Single substitutions in a minibinder against the S1 motif domain of polyribonucleotide nucleotidyltransferase

The target was the S1 motif domain of polyribonucleotide nucleotidyltransferase from Chromohalobacter salexigens.

Target sequence: GKLYRGTVARITDFGAFVTFMPGTDGLVHISQIVPERVNDVRDYLSEGQEVIVKVLDIDNRNRVKLSIK

Starting binder sequence: NLLEDNFSPRTTRQVRKVLREAEEKMEDIAKSRKSNARKLRQGRRTAARLVRRIERIAAKAGSVNQEIVDRLEIAAIDPYWDLMRILRQ

Predicted complex (target, then binder):
């Protein structure tokens, strides 16, 4: 993966969806925010926050998996 | 197969049931006569519940590679992601 500048669009209990291209969101799973165990995503991320993300995988439905760590 | 290579047959069946439920529940939510905002809240809560079920199943299975568990949680989230994409159109 390439690195992209993205914006946190939605926070959930299991991670965050990040817009890193116009019209395109990817999922940052809770395990991909920081190296240690995260108990609450909102302790690390806020909606509207800019983050640098790496693309881990793109599936056949164009669901993009991202990492911040 | 990821499940069969890493889990007992019983655990594999339990996880597959969760993954099927994720798809079925999101289809039901998509077809419901609720506002998109309510559908998204319901979908998010449902996905979170199913992810916690995978965590419980994996914990009971014992010594489990956390990377495998993370991949299974993502698979359970994918139907909620599809719901979000449908409702944003």
């Amino acid at each position: 993966g390439k690195l992209y500048r993205g914006t946190v669009a939605r926070i959930t209990d299991f991670g965050a969806f990040v817009t890193f291209m116009p019209g395109t969101d990817g999922l940052v799973h809770i395990s991909q925010i920081v190296p240690e165990r995260v108990n609450d995503v909102r302790d690390y991320l806020s909606e509207g926050q800019e983050v640098i993300v790496k693309v881990l995988d793109i599936d056949n439905r164009n669901r993009v998996k991202l990492s911040i760590k | 197969n990821l499940l069969e290579d890493n889990f007992s047959p019983r655990t594999t069946r339990q996880v597959r049931k969760v993954l099927r439920e994720a798809e079925e529940k999101m289809e039901d939510i998509a077809k419901s006569r609720k506002s998109n905002a309510r559908k998204l809240r319901q979908g998010r809560r449902t996905a979170a519940r199913l992810v916690r079920r995978i965590e419980r199943i994996a914990a009971k299975a014992g010594s489990v590679n956390q990377e495998i568990v993370d991949r299974l949680e993502i698979a359970a989230i994918d139907p909620y992601w599809d719901l979000m994409r449908i409702l944003r159109q």

All structures and effects on binding described here were computed, not measured.

1. The first step changed arginine 44 to glutamate in the binder's third helix. The arginine had rested on the target's Thr12, close to the like charge of Arg10. According to the prediction, the substitution made the binder far better at holding the target. Glu44 kept the Thr12 contact and formed a salt bridge with Arg10, which also gained a hydrogen bond from the binder's Tyr80. Turning repulsion into attraction probably explained the gain, and this variant became the parent, the design on which further substitutions were made.

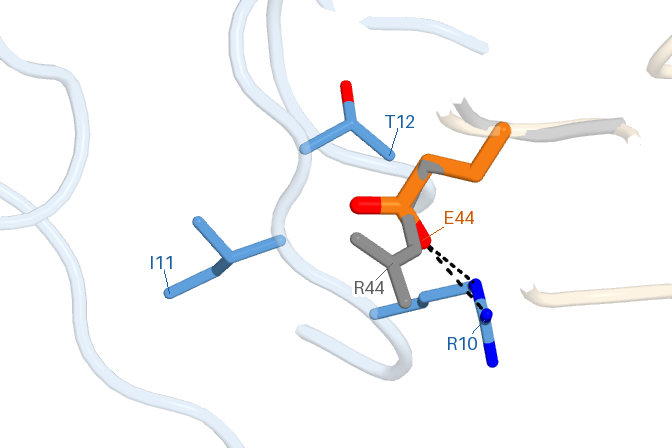
Arginine 44 to glutamate, with the old side chain in gray, the new one in orange, and target residues Arg10, Ile11 and Thr12 in blue. Each close-up shows one of several predicted models, with close polar atoms joined by dashes; some don't hold up in repeat predictions, and the text doesn't count them.

2. In the fourth helix, arginine 85 to tyrosine replaced a residue that hydrogen-bonded to the target backbone at Arg61 and Asn62. Against the parent, this was predicted to leave a poorer binder. Tyr85 made no lasting contact, presumably because its rigid ring could not reproduce the hydrogen bonds of the flexible arginine. Arg85 was retained.

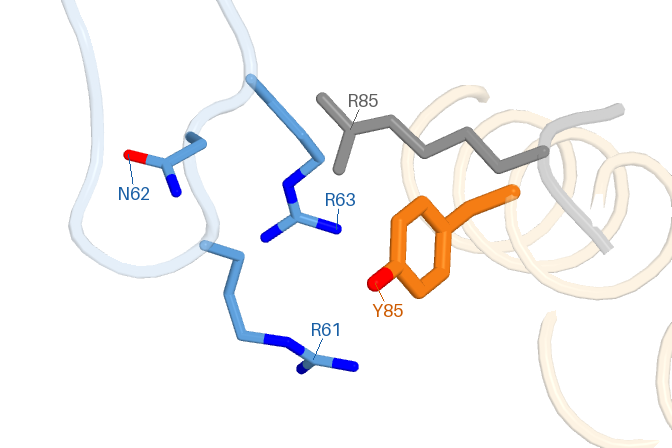
Arginine 85 to tyrosine, beside target residues Arg61, Asn62 and Arg63.

3. Isoleucine 74 to threonine altered a fourth-helix residue lying against the target's His29 and Lys65. When the variant was set against the parent, its computed binding was inferior. Thr74 touched only Lys65, suggesting that the smaller side chain covered too little of this surface, and it was not kept.

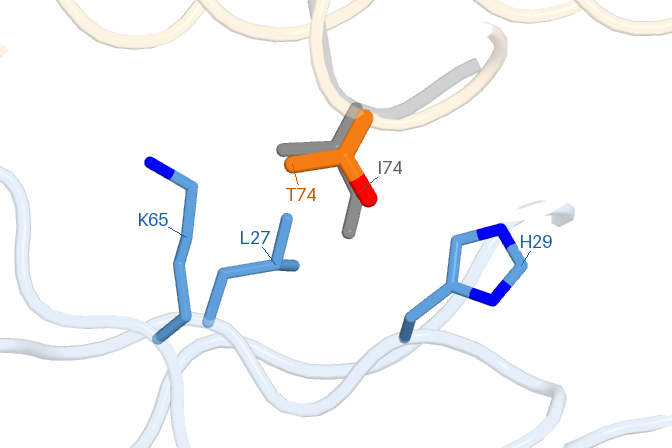
Isoleucine 74 to threonine, with target residues Leu27, His29 and Lys65.

4. The same site against the target's His29 and Lys65 was next changed from isoleucine 74 to lysine. Introducing it brought a large decline in predicted binding. Lys74 still touched both residues, so the contacts alone did not explain the result, although a positive charge beside Lys65 may have been repelled. The parent was unchanged.

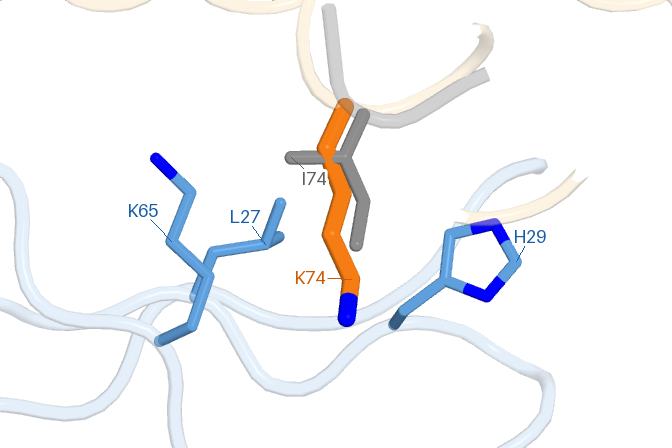
Isoleucine 74 to lysine, with target residues Leu27, His29 and Lys65.

5. Isoleucine 77 to glutamine replaced a fourth-helix residue seated on the target's Phe14 and Leu27. Relative to the parent, the variant was expected to be much the weaker binder. It could not be placed reliably on the target, so no new contacts could be assigned. A polar amide plausibly suited this hydrophobic patch poorly, and Ile77 stayed.

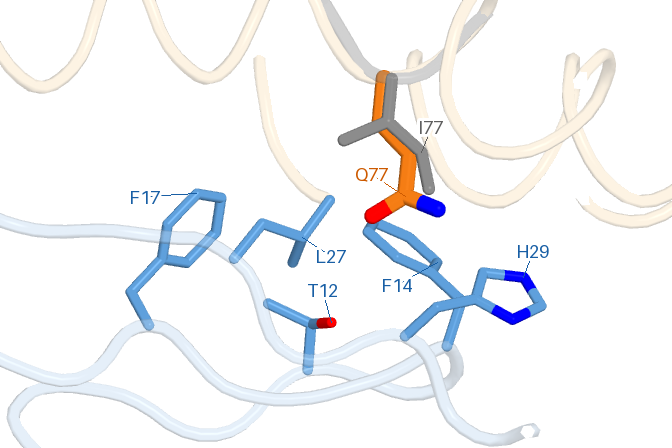
Isoleucine 77 to glutamine, among target residues including Phe14, Phe17 and Leu27.

6. This step changed aspartate 78 to asparagine in the fourth helix. The aspartate had lain against the target's Arg63 and formed salt bridges with it and Lys65, but was also near the target's Asp59. The prediction indicated a better hold on the target. Asn78 still rested on Arg63, although both salt bridges were gone and the binder's Trp81 lost its contact with Lys65. Relief of the repulsion from Asp59 apparently outweighed these losses, and the variant became the parent.

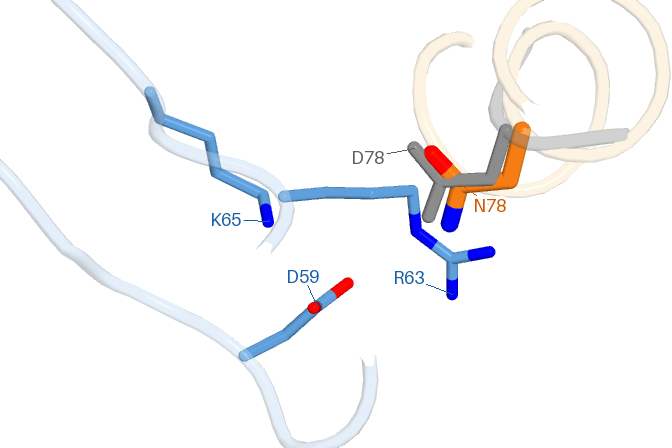
Aspartate 78 to asparagine, with target residues Asp59, Arg63 and Lys65.

7. One helical turn further on, aspartate 82 to glutamine replaced a salt-bridge partner of the target's Arg63. The resulting binder was predicted to be poorer than the parent. Gln82 only grazed Arg63, which suggested that the negative charge was useful here, with no evident repulsion to offset it. Asp82 was retained.

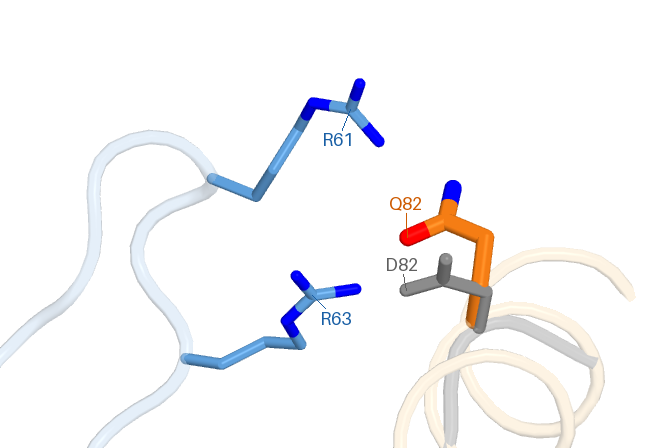
Aspartate 82 to glutamine, beside target residues Arg61 and Arg63.

8. In the third helix, alanine 48 to arginine enlarged a residue that only brushed the target's Asp13 and Phe14. Compared with that of the parent, its modelled binding was inferior. Arg48 lay against Asp13 and formed a salt bridge with it, so the contacts did not account for the decline. Confining a long side chain here may have cost more than the bridge returned, and the alanine stayed.

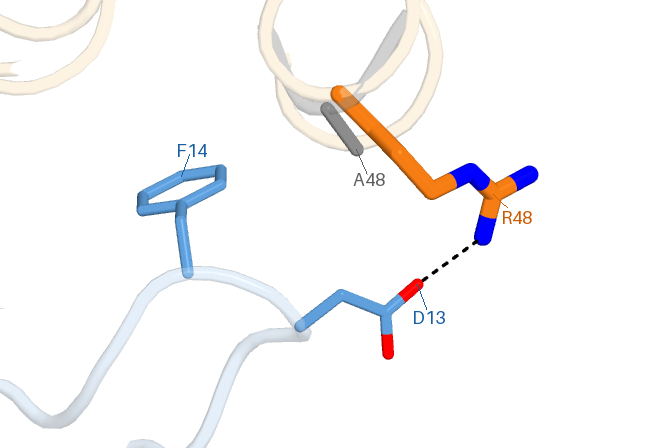
Alanine 48 to arginine, beside target residues Asp13 and Phe14.

9. Isoleucine 77 to leucine put an isomer at the site touching the target's Phe14 and Leu27. This produced a steep fall in predicted binding, and no dependable bound arrangement emerged. Since leucine shared the fate of glutamine despite being hydrophobic, the site seemed to require the β-branched shape of isoleucine, which was kept.

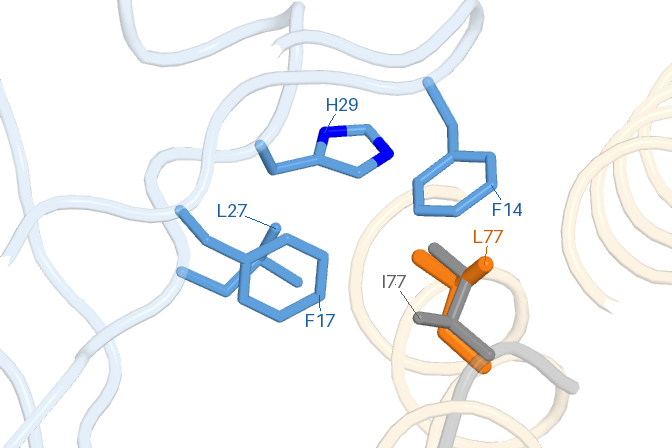
Isoleucine 77 to leucine, with target residues Phe14, Phe17, Leu27 and His29.

10. Alanine 47 to tyrosine changed a third-helix residue whose methyl group met the target's Phe14. The variant was predicted to be a far weaker binder than the parent. Tyr47 touched Phe14 and hydrogen-bonded to the target's His29, but the surrounding contacts shifted. The binder's Glu44 moved from Thr12 to Phe14, its Ile74 reached the target's Gln32, and its Asp70 left His29 and touched the target's Ser31 without the former hydrogen bond. The ring had probably pushed the binder out of position, and it was not kept.

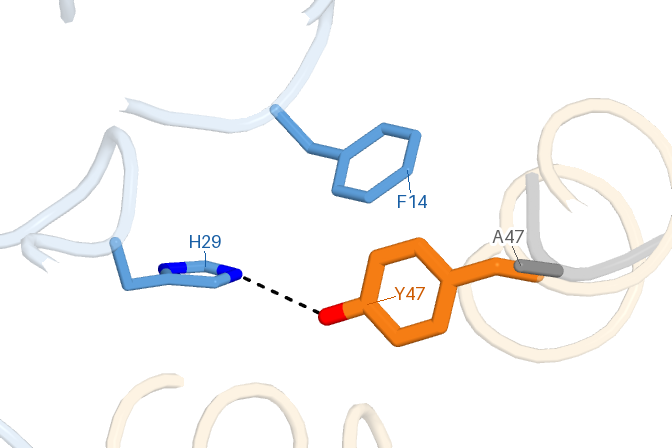
Alanine 47 to tyrosine near target residues Phe14 and His29, with the old binder superimposed on the new pose.

11. Glutamate 73 to asparagine replaced a fourth-helix residue that hydrogen-bonded to the target's His29. According to the prediction, this made the binder far worse at holding the target. Asn73 scarcely reached His29, so the length of glutamate, and perhaps its charge, appeared necessary for that bond. Glu73 remained.

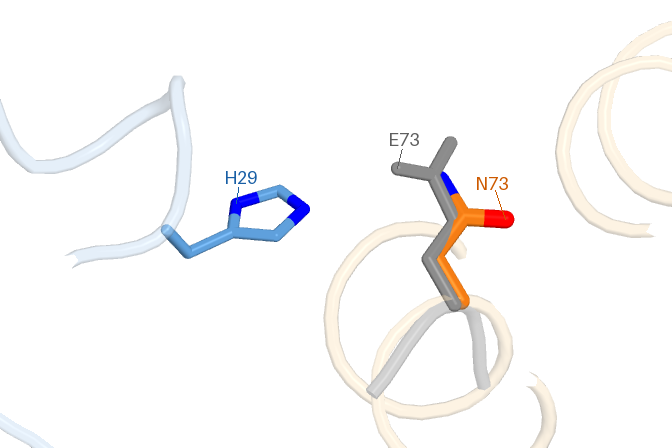
Glutamate 73 to asparagine, beside target residue His29.

12. Alanine 48 to isoleucine placed a branched hydrophobic group where the binder had lightly touched the target's Asp13 and Phe14. Against the parent, it was predicted to give a poorer binder. Ile48 pressed on both residues, and the binder's Arg52 gained a salt bridge with Asp13. Added contacts again failed to explain the outcome, which hinted at limited room, and the alanine was kept.

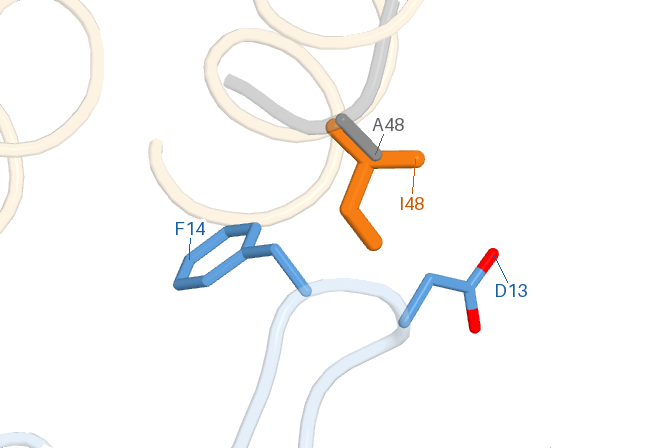
Alanine 48 to isoleucine, beside target residues Asp13 and Phe14.

13. Isoleucine 74 to glutamate brought an acidic group to the position contacting the target's His29 and Lys65. Set against the parent, the variant showed much the same computed binding. Glu74 kept both contacts, and the binder's Glu73 now also leaned on His29. Hydrophobicity therefore seemed dispensable if the side chain reached both residues and its charge suited Lys65. The substitution was not carried forward.

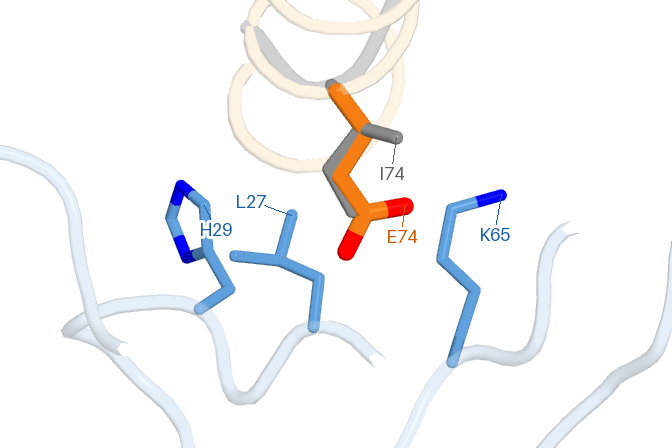
Isoleucine 74 to glutamate, with target residues Leu27, His29 and Lys65.

14. Aspartate 70 to threonine altered a fourth-helix residue that touched the target's His29 and hydrogen-bonded to its Ser31. Its introduction gave no appreciable shift in predicted binding. Thr70 kept the His29 contact but lost the hydrogen bond, while the binder's Arg52 paired with the target's Asp13. The bond to Ser31 was probably either minor or compensated, and the parent kept Asp70.

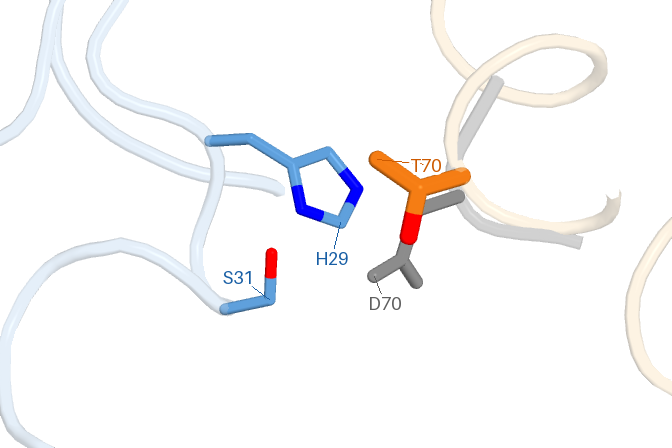
Aspartate 70 to threonine, beside target residues His29 and Ser31.

15. Isoleucine 74 to alanine put a methyl group at the site lying against the target's His29 and Lys65. The variant was expected to bind far more weakly than the parent. Ala74 hardly touched Lys65, and the binder's Asp70 lost its contacts with the target's His29 and Ser31, although its Ala48 settled against the target's Asp13. Bulk at position 74 appeared to support neighbouring contacts, consistent with the milder decline for threonine. Ile74 stayed.

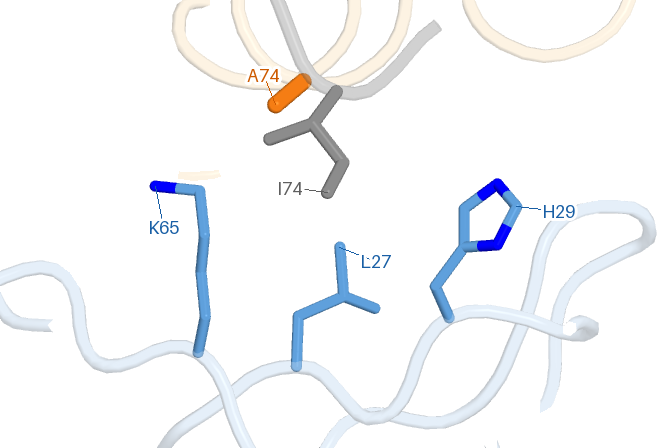
Isoleucine 74 to alanine, with target residues Leu27, His29 and Lys65.

16. Methionine 84 to arginine changed a fourth-helix residue resting on the target's Arg10 and Phe17. In the prediction, the binder became better at holding the target. Arg84 preserved the Phe17 contact and formed a salt bridge with the target's Asp25. Elsewhere, the binder's Ala48 and Arg52 engaged the target's Asp13, and its Tyr80 lost the hydrogen bond to Arg10. Arginine probably helped by packing much as methionine had while adding a complementary charge, and the variant became the parent.

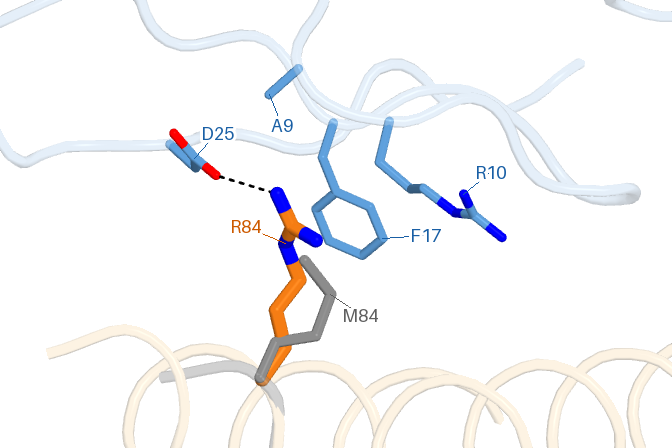
Methionine 84 to arginine, with target residues Ala9, Arg10, Phe17 and Asp25.

17. Alanine 48 to leucine replaced a residue that now lay against the target's Asp13. This was predicted to leave a poorer binder than the parent. Leu48 touched Asp13 and Phe14, but the binder's Val51 lost Phe14 and its Arg52 lost the bridge to Asp13. Crowding was a plausible cause, since every larger residue tried here had fared worse than alanine, which was retained.

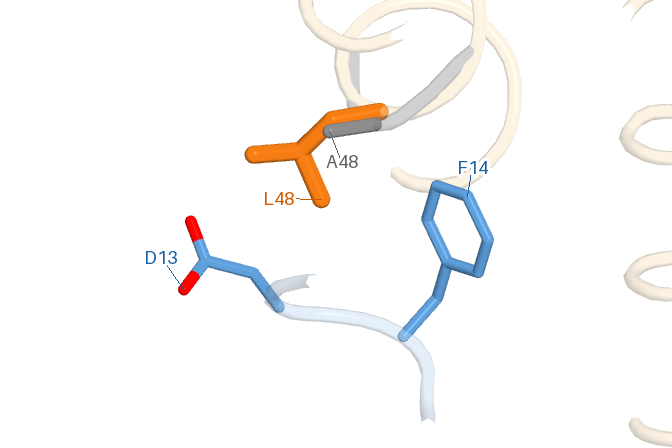
Alanine 48 to leucine, beside target residues Asp13 and Phe14.

18. Arginine 52 to glutamine replaced the third-helix residue that formed a salt bridge with the target's Asp13. Its modelled binding was essentially indistinguishable from that of the parent. Gln52 had no persistent target contact, and the binder's Ala48 no longer rested on Asp13, suggesting that these interactions contributed little. The substitution was not adopted.

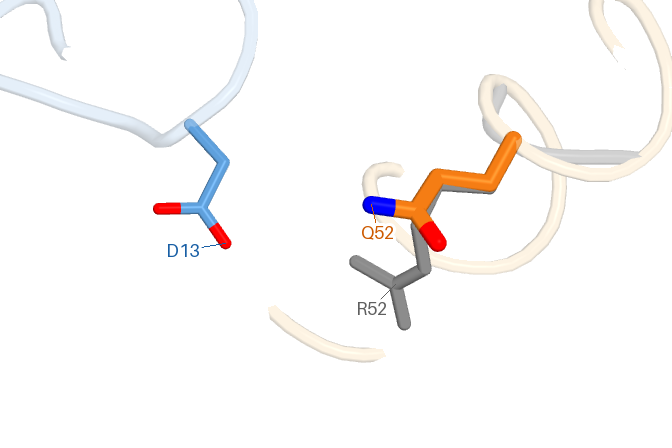
Arginine 52 to glutamine, beside target residue Asp13.

The best design combined arginine 44 to glutamate, aspartate 78 to asparagine and methionine 84 to arginine. Its interface was modelled with confidence, and it was predicted to bind far better than the starting design.

Final binder sequence: NLLEDNFSPRTTRQVRKVLREAEEKMEDIAKSRKSNARKLRQGERTAARLVRRIERIAAKAGSVNQEIVDRLEIAAINPYWDLRRILRQ

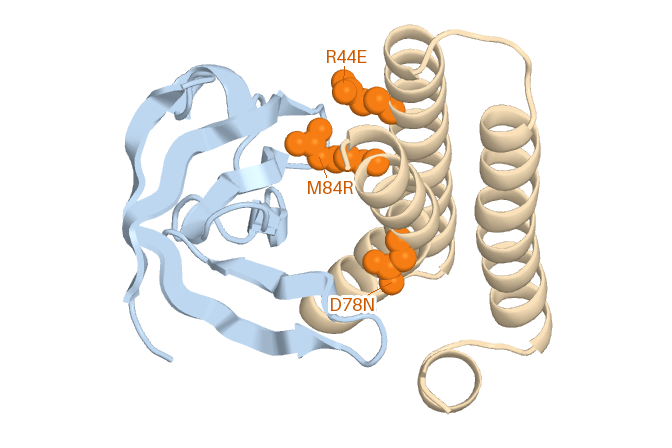
The final complex, with the target in pale blue, the binder in pale orange, and the side chains that differ from the start as orange spheres.

Overall, the predictions favored a closely fitted hydrophobic centre, in which the binder's Ala47, Val51, Ile77, Tyr80 and Trp81 covered the target's Phe14, Phe17 and Leu27. Isoleucine was strongly preferred at position 77 and alanine at 47, and position 48 was also best left small. The roles of Val51, Tyr80 and Trp81 were inferred from contacts alone. Position 74 accepted isoleucine or glutamate, both large enough to reach the target's His29 and Lys65 without bringing a positive charge.

Around this centre, the predictions favored polar residues matched to their surroundings on the target: glutamate at 44 opposite Arg10, glutamate at 73 for His29, aspartate at 82 for Arg61 and Arg63, arginine at 84 for Phe17 and Asp25, and arginine at 85 for the backbone at Arg61. Neutral asparagine was preferred to aspartate at 78, near the target's Asp59, while positions 52 and 70 tolerated the neutral replacements tried. The predictions disfavored like charges facing across the interface, extra bulk at 47 or 48 even when it added contacts, shorter side chains at 73 or 74, and even a conservative change of shape at 77.